Reading an antibody interface with a DUF4399 domain-containing protein

A histidine on a strand of the target, a DUF4399 domain-containing protein, marks this binding site. In the starting antibody Fv, the light chain sets aromatic rings against it and forms a hydrogen bond with it, while the heavy chain lies along a target loop containing glycine and methionine.

Target sequence: MKFVLPLLAAISLFSAACRQEASSPETPAAADTVRVYFITPVDGDTVRSPVTIQMGVEGVRLAPAGTMEEGTGHLHILIDTDFIAPGQVIPNDSLHRHYGTGAAEATLELPAGPHTLRLQLADGAHIALEGDAYRDEIQIVVVK

Starting design: VH: EVQLQQSGPVLVKPGASVKISCKASGYTFTFYEMHWVRQSNGKSLEWIGRITTSSGKTSYKHNFKDKASLTVDKSSSTAYMELHSLTSEDSAVYYCARSPFFYWGQGTTLTVSS VL: QAVVTQESALTTSPGETVTLTCRSSTGAITDFDDVNWVQEKPDHLFTGLIAGAGFRAPGVPARFSGSLIGDKAALTITGAQTEDEAIYFCALDYNFLWVFGGGTKLTVL

Backbone model:
Amino acid sequence: MKFVLPLLAAISLFSAACRQEASSPETPAAADTVRVYFITPVDGDTVRSPVTIQMGVEGVRLAPAGTMEEGTGHLHILIDTDFIAPGQVIPNDSLHRHYGTGAAEATLELPAGPHTLRLQLADGAHIALEGDAYRDEIQIVVVK
Amino acid sequence: EVQLQQSGPVLVKPGASVKISCKASGYTFTFYEMHWVRQSNGKSLEWIGRITTSSGKTSYKHNFKDKASLTVDKSSSTAYMELHSLTSEDSAVYYCARSPFFYWGQGTTLTVSS
Amino acid sequence: QAVVTQESALTTSPGETVTLTCRSSTGAITDFDDVNWVQEKPDHLFTGLIAGAGFRAPGVPARFSGSLIGDKAALTITGAQTEDEAIYFCALDYNFLWVFGGGTKLTVL
């Protein structure tokens, strides 16, 4: 929020406790605080289909497609295909699964065998965002 | 309170063009895409297209690419749809709707008289 | 080319649970398809209800929920009210091009 963001008011969350080093106010924080990632499965997991996927975001807010507010976006799961270049539309098809409500959970039916899953954040117009902070990649093995 | 206020009903002759406005209030206009939809006699709805209000970039359903032109005026928080080369088949009620279709304008009735 | 199919009409009673469905001609509707549910009340009053698999619009009563049932999207009204009498449209996103269903007229008697 405004006073929180006006710098040091960011300490407004006193529940902040304690795992943190309690370092004095420090810069830079912005790029280090942005992250999208797979919560489960993790890289190297063996899983059964249908695969339940949980995804996490930090430093951005998930929002429905069509939301263009800075700092927001929605997630795509890319199955056995490379990331879409920044500035390009991430399509919605069998290999580029679109979670346009701002969902952070998914269920995938995948054939048995190895798969590469990629996570990519896009803005409300489905444009891939620039930077490694907006994407993640894992390798998994699906068993019957 | 989110509101989308559309321009009033329009009666025109075949071959004309019209421009329908949709003035938004109660939210930050550039934060949400705007869609346009029409409802013809009966209950059918047809999606016409959308505009990214921050950039002006548009996407159209194929059969409306030469029929509709979408624009925005960010300074007045207003979206516009211009409809070209009108025929009686274009007579319908036209709506603006904000993504993700939660908020709709009151509709603009277009009558193309023969 | 894609066609979105809904029941043309359904009748329910106050307090009953009713489920409206939405089917895509191109295949099963999945959790990665964008589905929107919209209510039309008399005098062309349109309001959105649900986006996706269950994102409810602000102010929409909790009795409205969205889900997937088999290969279809579903809108369920748990404990229907007389004010829920309306026409309900679903809309599906086909690679960012939207198609509306024909609408379901819900009568609450």

All structures here are predicted, and the binding outcomes are computed from them rather than measured. Residues are numbered sequentially along each chain, not by an antibody scheme. Each design makes one change to the baseline, meaning the best design so far.

1. Light-chain F32L, in CDR-L1, is predicted to bind far more loosely than the baseline. The original phenylalanine rests against target R97, H98 and Y99. With leucine, the complex cannot be modelled reliably, so there are no new contacts to read. One inference is that a smaller, branched side chain substitutes poorly for a flat ring on this surface. The change is dropped.

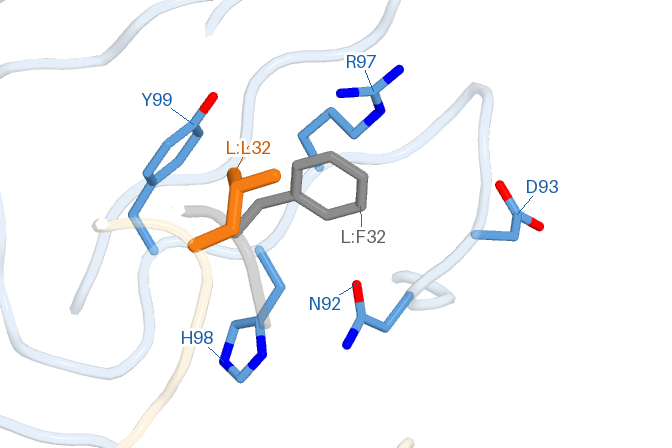
Light-chain F32L beside target R97, H98 and Y99, with the old side chain in gray, the new one in orange and target residues in blue. Here and below, any dashes link polar atoms that lie close in one sampled model; the description keeps to bonds found in a majority of the models.

2. In the light-chain F32W variant, the predicted interaction with the target is greatly weakened. Tryptophan offers target R97, H98 and Y99 a larger aromatic face, but again no trustworthy arrangement of the complex emerges, leaving the cause uncertain. Aromatic character alone appears insufficient in this background, and the starting design remains the baseline.

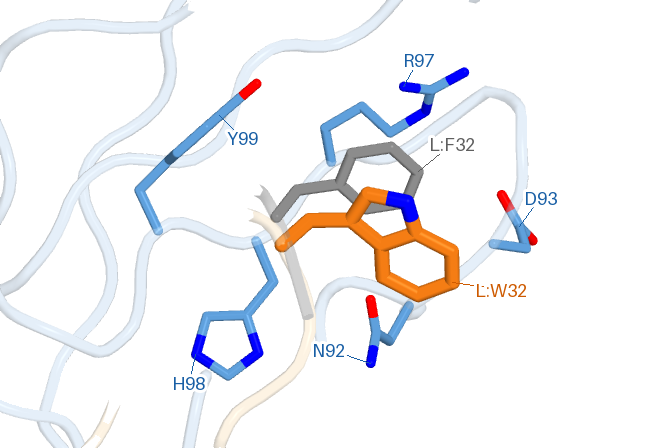
Light-chain F32W with target N92, D93, R97, H98 and Y99.

3. After heavy-chain S99A, in CDR-H3, predicted affinity stands above that of the baseline. Serine and alanine both sit against target G66, so the change removes a hydroxyl while keeping the contact. Glycine has no side chain and allows a close approach, and a small nonpolar group may suit that space better than a polar one that must shed water. The change is carried forward.

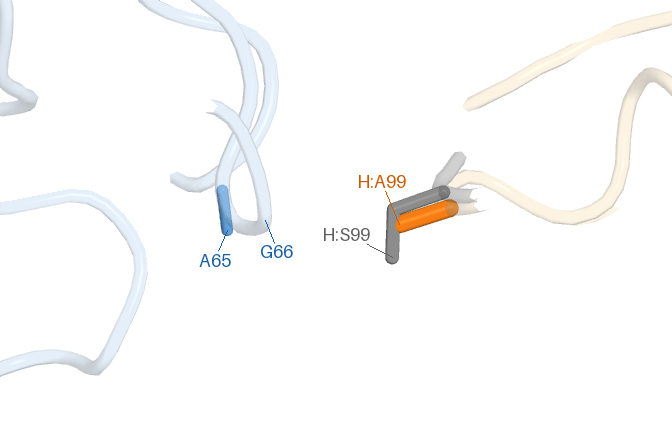
Heavy-chain S99A next to target A65 and G66.

4. Heavy-chain E33I, in CDR-H1, is predicted to bind far more tightly than the baseline. The glutamate makes a backbone-to-backbone hydrogen bond with target G66 and lies against G66 and M68. Isoleucine keeps all of this and also reaches target A125, while light-chain F96 picks up contact with target I90. The likely lesson is that this largely nonpolar patch prefers a hydrocarbon to a carboxylate, which is costly to bury. The baseline now carries both heavy-chain S99A and E33I.

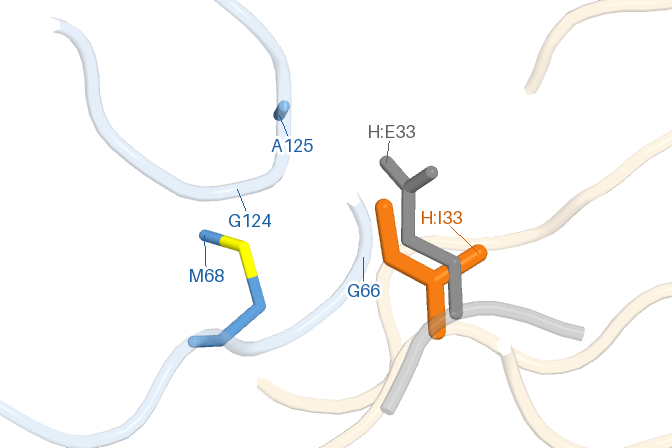
Heavy-chain E33I among target G66, M68, G124 and A125.

5. In the light-chain F96N variant, the modelled interaction is weakened. This CDR-L3 phenylalanine spreads across target V89, I90, P91, N92, H98 and H126, whereas asparagine only grazes V89 and H126. Light-chain D34 also shifts its packing from target G100 to H98. A short polar amide probably cannot fill a space lined by aliphatic groups and histidine rings, and the phenylalanine stays.

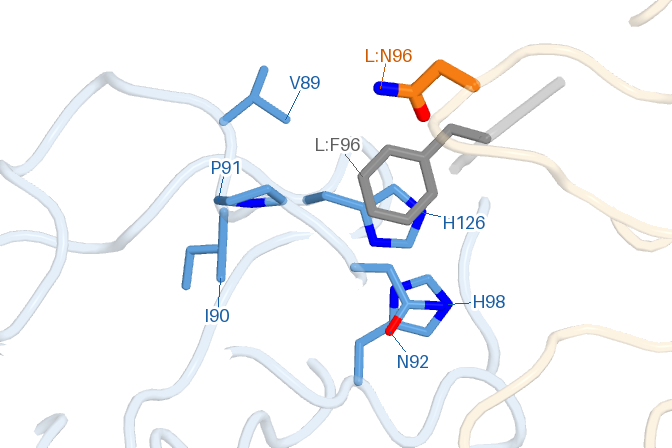
Light-chain F96N with target V89, I90, P91, N92, H98 and H126.

6. Computed affinity after light-chain D31G, in CDR-L1, stands far below that of the baseline. Aspartate forms a hydrogen bond to the backbone of target T107, on a strand; glycine loses it and merely brushes target Y99. Next door, light-chain F32 gives up its backbone hydrogen bond to target N92 and meets target A106 and L108. This suggests that the aspartate helps position the loop. The change is not kept.

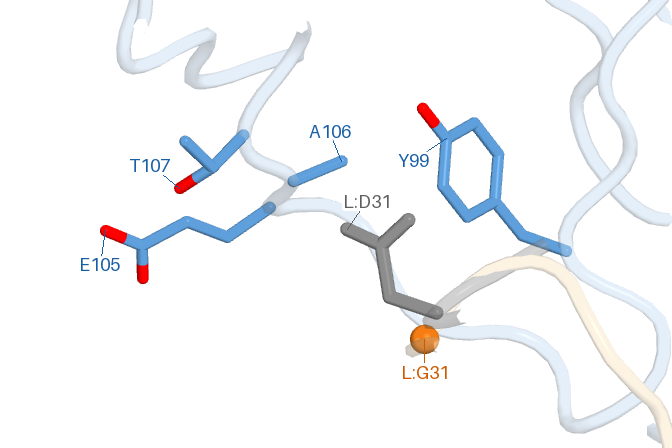
Light-chain D31G near target Y99, E105, A106 and T107.

7. Light-chain F32W, now made alongside both heavy-chain changes, is predicted to bind about as tightly as the baseline. In this background the phenylalanine contacts target R97 and Y99, and its backbone bonds to target N92. Tryptophan preserves these interactions and adds packing against target N92, D93 and S94, with no clear benefit, so the baseline stands. Compare design 2: the same change can fare very differently when the rest of the interface differs.

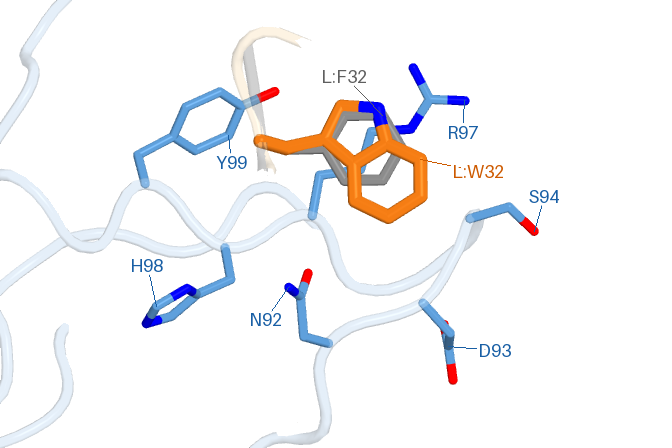
Light-chain F32W alongside target N92, D93, S94, R97 and Y99.

8. In the light-chain D31L variant, the predicted interaction is greatly weakened. Leucine's side chain cannot make the hydrogen bond to the target T107 backbone, and it only skims target H98 and Y99. Light-chain D34 also loses its bond and packing with target G100, while light-chain F32 gains contact with target L108. Since bulk does not rescue this position, the missing polar group is the likelier explanation. Aspartate is retained.

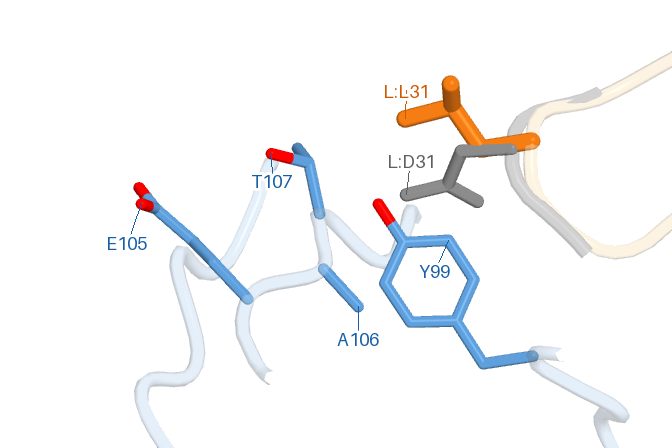
Light-chain D31L with target Y99, E105, A106 and T107.

9. After light-chain D34S, in CDR-L1, expected affinity falls far below that of the baseline. The aspartate lies against target G100 and bonds to its backbone; serine bonds to target N92 instead. Light-chain D33 steps in, contacting target Y99 and bonding to G100 and T101. Meanwhile light-chain D31 loses target T107, and light-chain F32 loses target N92 and R97. The loop appears to slip out of position, a cost the new hydrogen bonds do not repay. The baseline is unchanged.

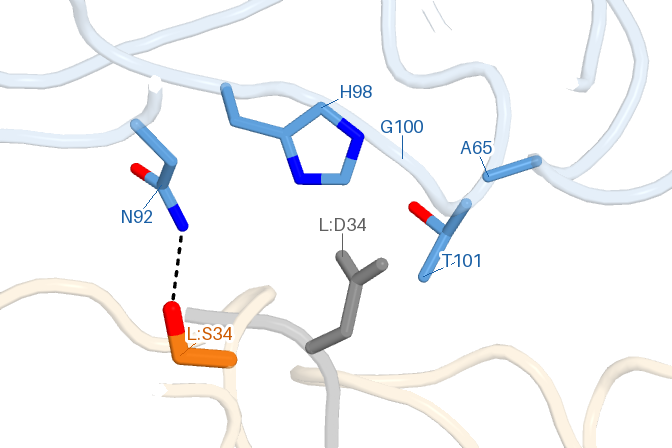
Light-chain D34S among target N92, H98, G100 and T101.

10. Light-chain F32Y is probably indistinguishable from the baseline in predicted binding. Tyrosine keeps the backbone hydrogen bond to target N92 and the packing against target R97 and Y99, and it also reaches target S94. The shared ring presumably does the useful work, since flat faces pair well with arginine and tyrosine, while the hydroxyl adds little. Phenylalanine remains in place.

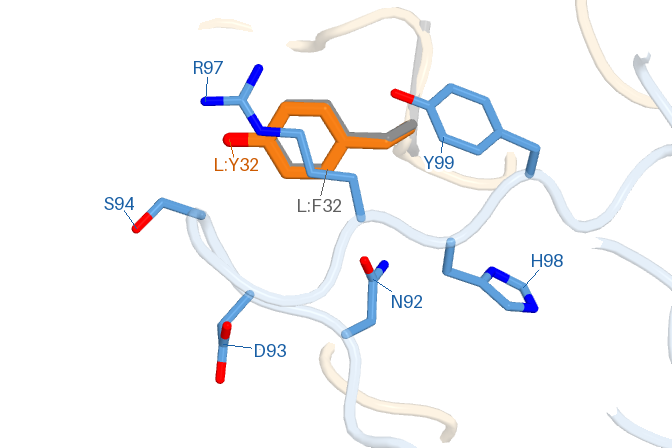
Light-chain F32Y beside target N92, S94, R97 and Y99.

11. In the light-chain D34G variant, the computed interaction is greatly weakened. The bond to the target G100 backbone disappears, and glycine makes no lasting contact of its own. As with serine, light-chain D33 takes up target Y99, G100 and T101, while light-chain D31 releases target T107 and light-chain F32 releases target N92 and R97. Seeing the same rearrangement twice supports the inference that this aspartate holds CDR-L1 in position. It stays.

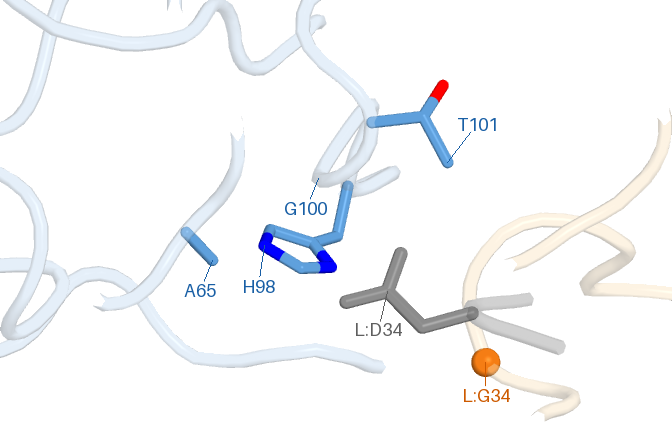
Light-chain D34G with target A65, H98, G100 and T101.

12. Predicted affinity after light-chain F32R stands below that of the baseline. Like phenylalanine, arginine lies against target R97 and Y99, and it has a hydrogen bond to target N92, though no longer the original backbone one. It also brings a positive charge close to that of target R97. Repulsion plausibly accounts for the loss, and the change is dropped.

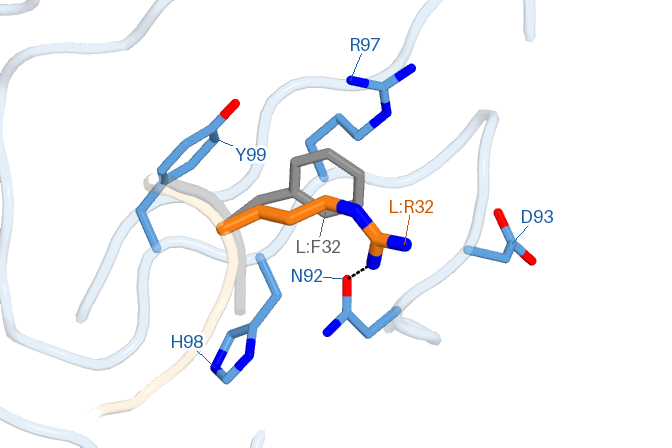
Light-chain F32R near target N92, R97 and Y99.

13. Light-chain D31A is expected to bind far more loosely than the baseline. Alanine loses the hydrogen bond to the target T107 backbone and makes only glancing contact with target H98 and Y99. Light-chain F32 again meets target L108. Glycine, leucine and alanine differ in size, but none has a side chain that accepts hydrogen bonds, which is probably their common shortcoming. The baseline keeps aspartate.

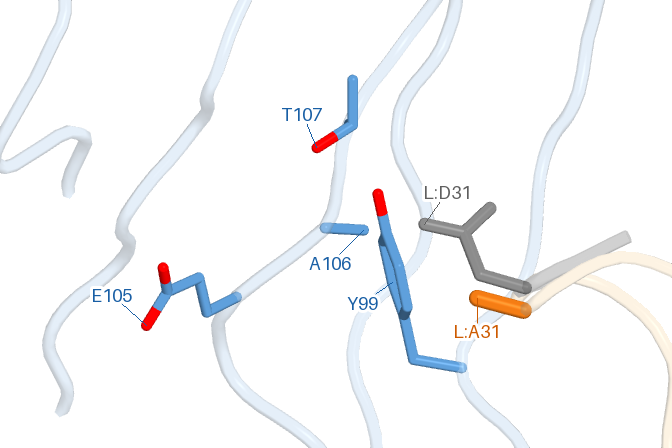
Light-chain D31A beside target Y99, E105, A106 and T107.

14. In the heavy-chain F31L variant, the modelled interaction is greatly weakened. At this CDR-H1 position, both residues make a backbone-to-backbone hydrogen bond with target M68 and rest against target E69, so the contacts do not explain the result. The ring might cover the surface better or support its own loop, but that is conjecture. The change is not kept.

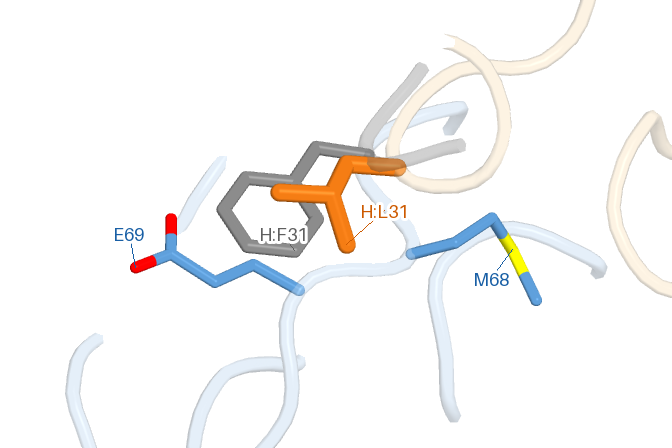
Heavy-chain F31L next to target M68 and E69.

15. After light-chain N95D, in CDR-L3, computed affinity stands below that of the baseline. Asparagine forms a hydrogen bond to the backbone of target N92, whereas aspartate finds no consistent partner. The two are nearly the same shape, but only the amide ordinarily donates a hydrogen bond, so the target probably presents a carbonyl here that needs a donor. Asparagine is retained.

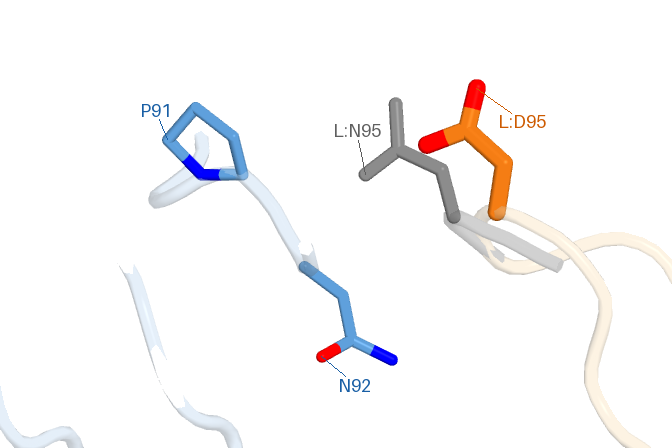
Light-chain N95D with target P91 and N92.

16. Light-chain F32M is predicted to bind far more loosely than the baseline. Methionine keeps contact with target R97 but loses target Y99 and the backbone hydrogen bond to target N92. Tyrosine and tryptophan are tolerated in this same background, which suggests that a flat ring matters more than hydrophobicity alone. The baseline is unchanged.

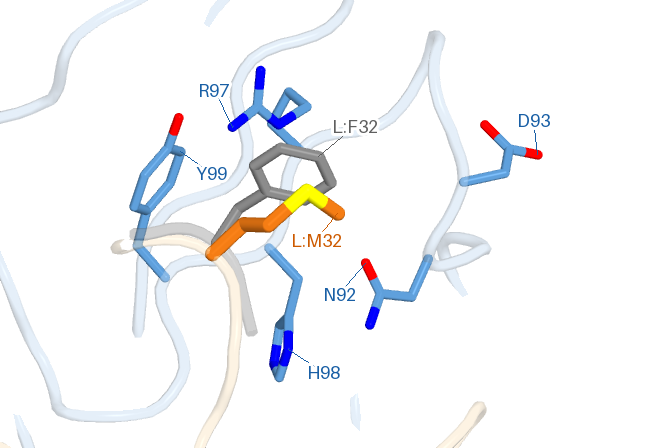
Light-chain F32M among target N92, R97, H98 and Y99.

17. In the light-chain D33G variant, the predicted interaction is weakened. This CDR-L1 aspartate only grazes target N92 and H98, and glycine still brushes H98. The larger differences lie elsewhere: light-chain D31 loses target T107, and light-chain F32 loses target N92 and R97. New contacts from light-chain D34 to target N92 and from light-chain F55 to target T101 do not compensate. Glycine may let the loop adopt another shape, and the change is dropped.

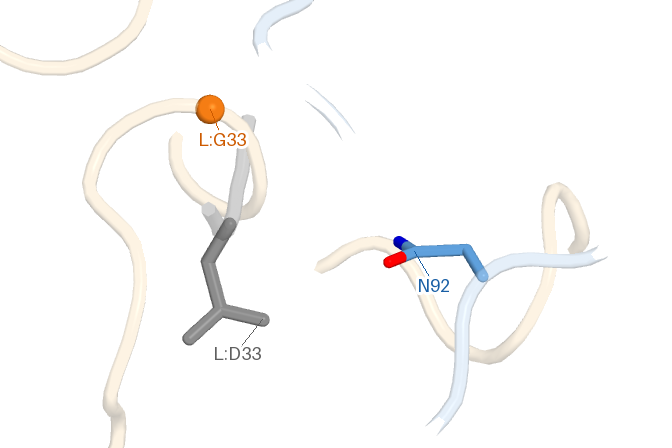
Light-chain D33G near target N92.

The best design overall is design 4, which carries heavy-chain E33I and S99A with the original light chain. It is predicted to bind far better than the starting design, and its interface is modelled with confidence.

Final design: VH: EVQLQQSGPVLVKPGASVKISCKASGYTFTFYIMHWVRQSNGKSLEWIGRITTSSGKTSYKHNFKDKASLTVDKSSSTAYMELHSLTSEDSAVYYCARAPFFYWGQGTTLTVSS VL: QAVVTQESALTTSPGETVTLTCRSSTGAITDFDDVNWVQEKPDHLFTGLIAGAGFRAPGVPARFSGSLIGDKAALTITGAQTEDEAIYFCALDYNFLWVFGGGTKLTVL

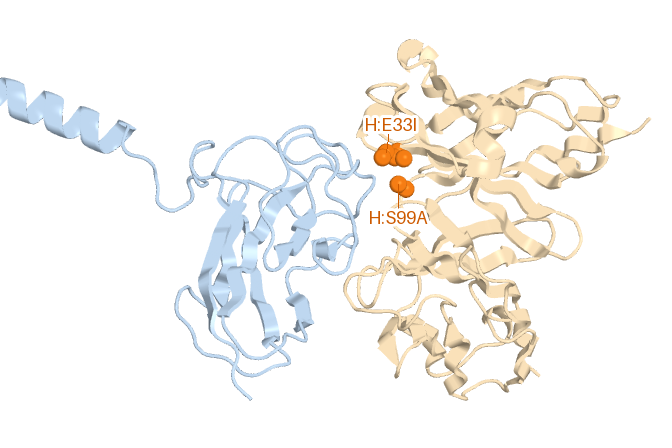
The whole final complex, with the target in pale blue, the antibody in pale orange and the side chains of heavy-chain I33 and A99 as orange spheres.

On the heavy-chain side, the predictions favor nonpolar side chains around target G66: alanine at position 99, and isoleucine at 33, reaching target M68 and A125. Backbone hydrogen bonds from heavy-chain positions 31 and 33 hold the same target loop, and position 31 prefers phenylalanine to leucine.

On the light-chain side, they favor aspartates at 31 and 34 for the backbone of target T107 and G100, asparagine at 95 for the backbone of target N92, and aspartate at 33, apparently to support the loop. Light-chain position 96 does better with phenylalanine across target V89 to N92, H98 and H126. Light-chain position 32 calls for a ring against target R97 and Y99, with phenylalanine the safest choice and tyrosine or tryptophan tolerated once the heavy-chain changes are present. The predictions disfavor a positive charge beside target R97, aliphatic or small polar substitutes for these phenylalanines, and changes that strip CDR-L1 of its aspartates.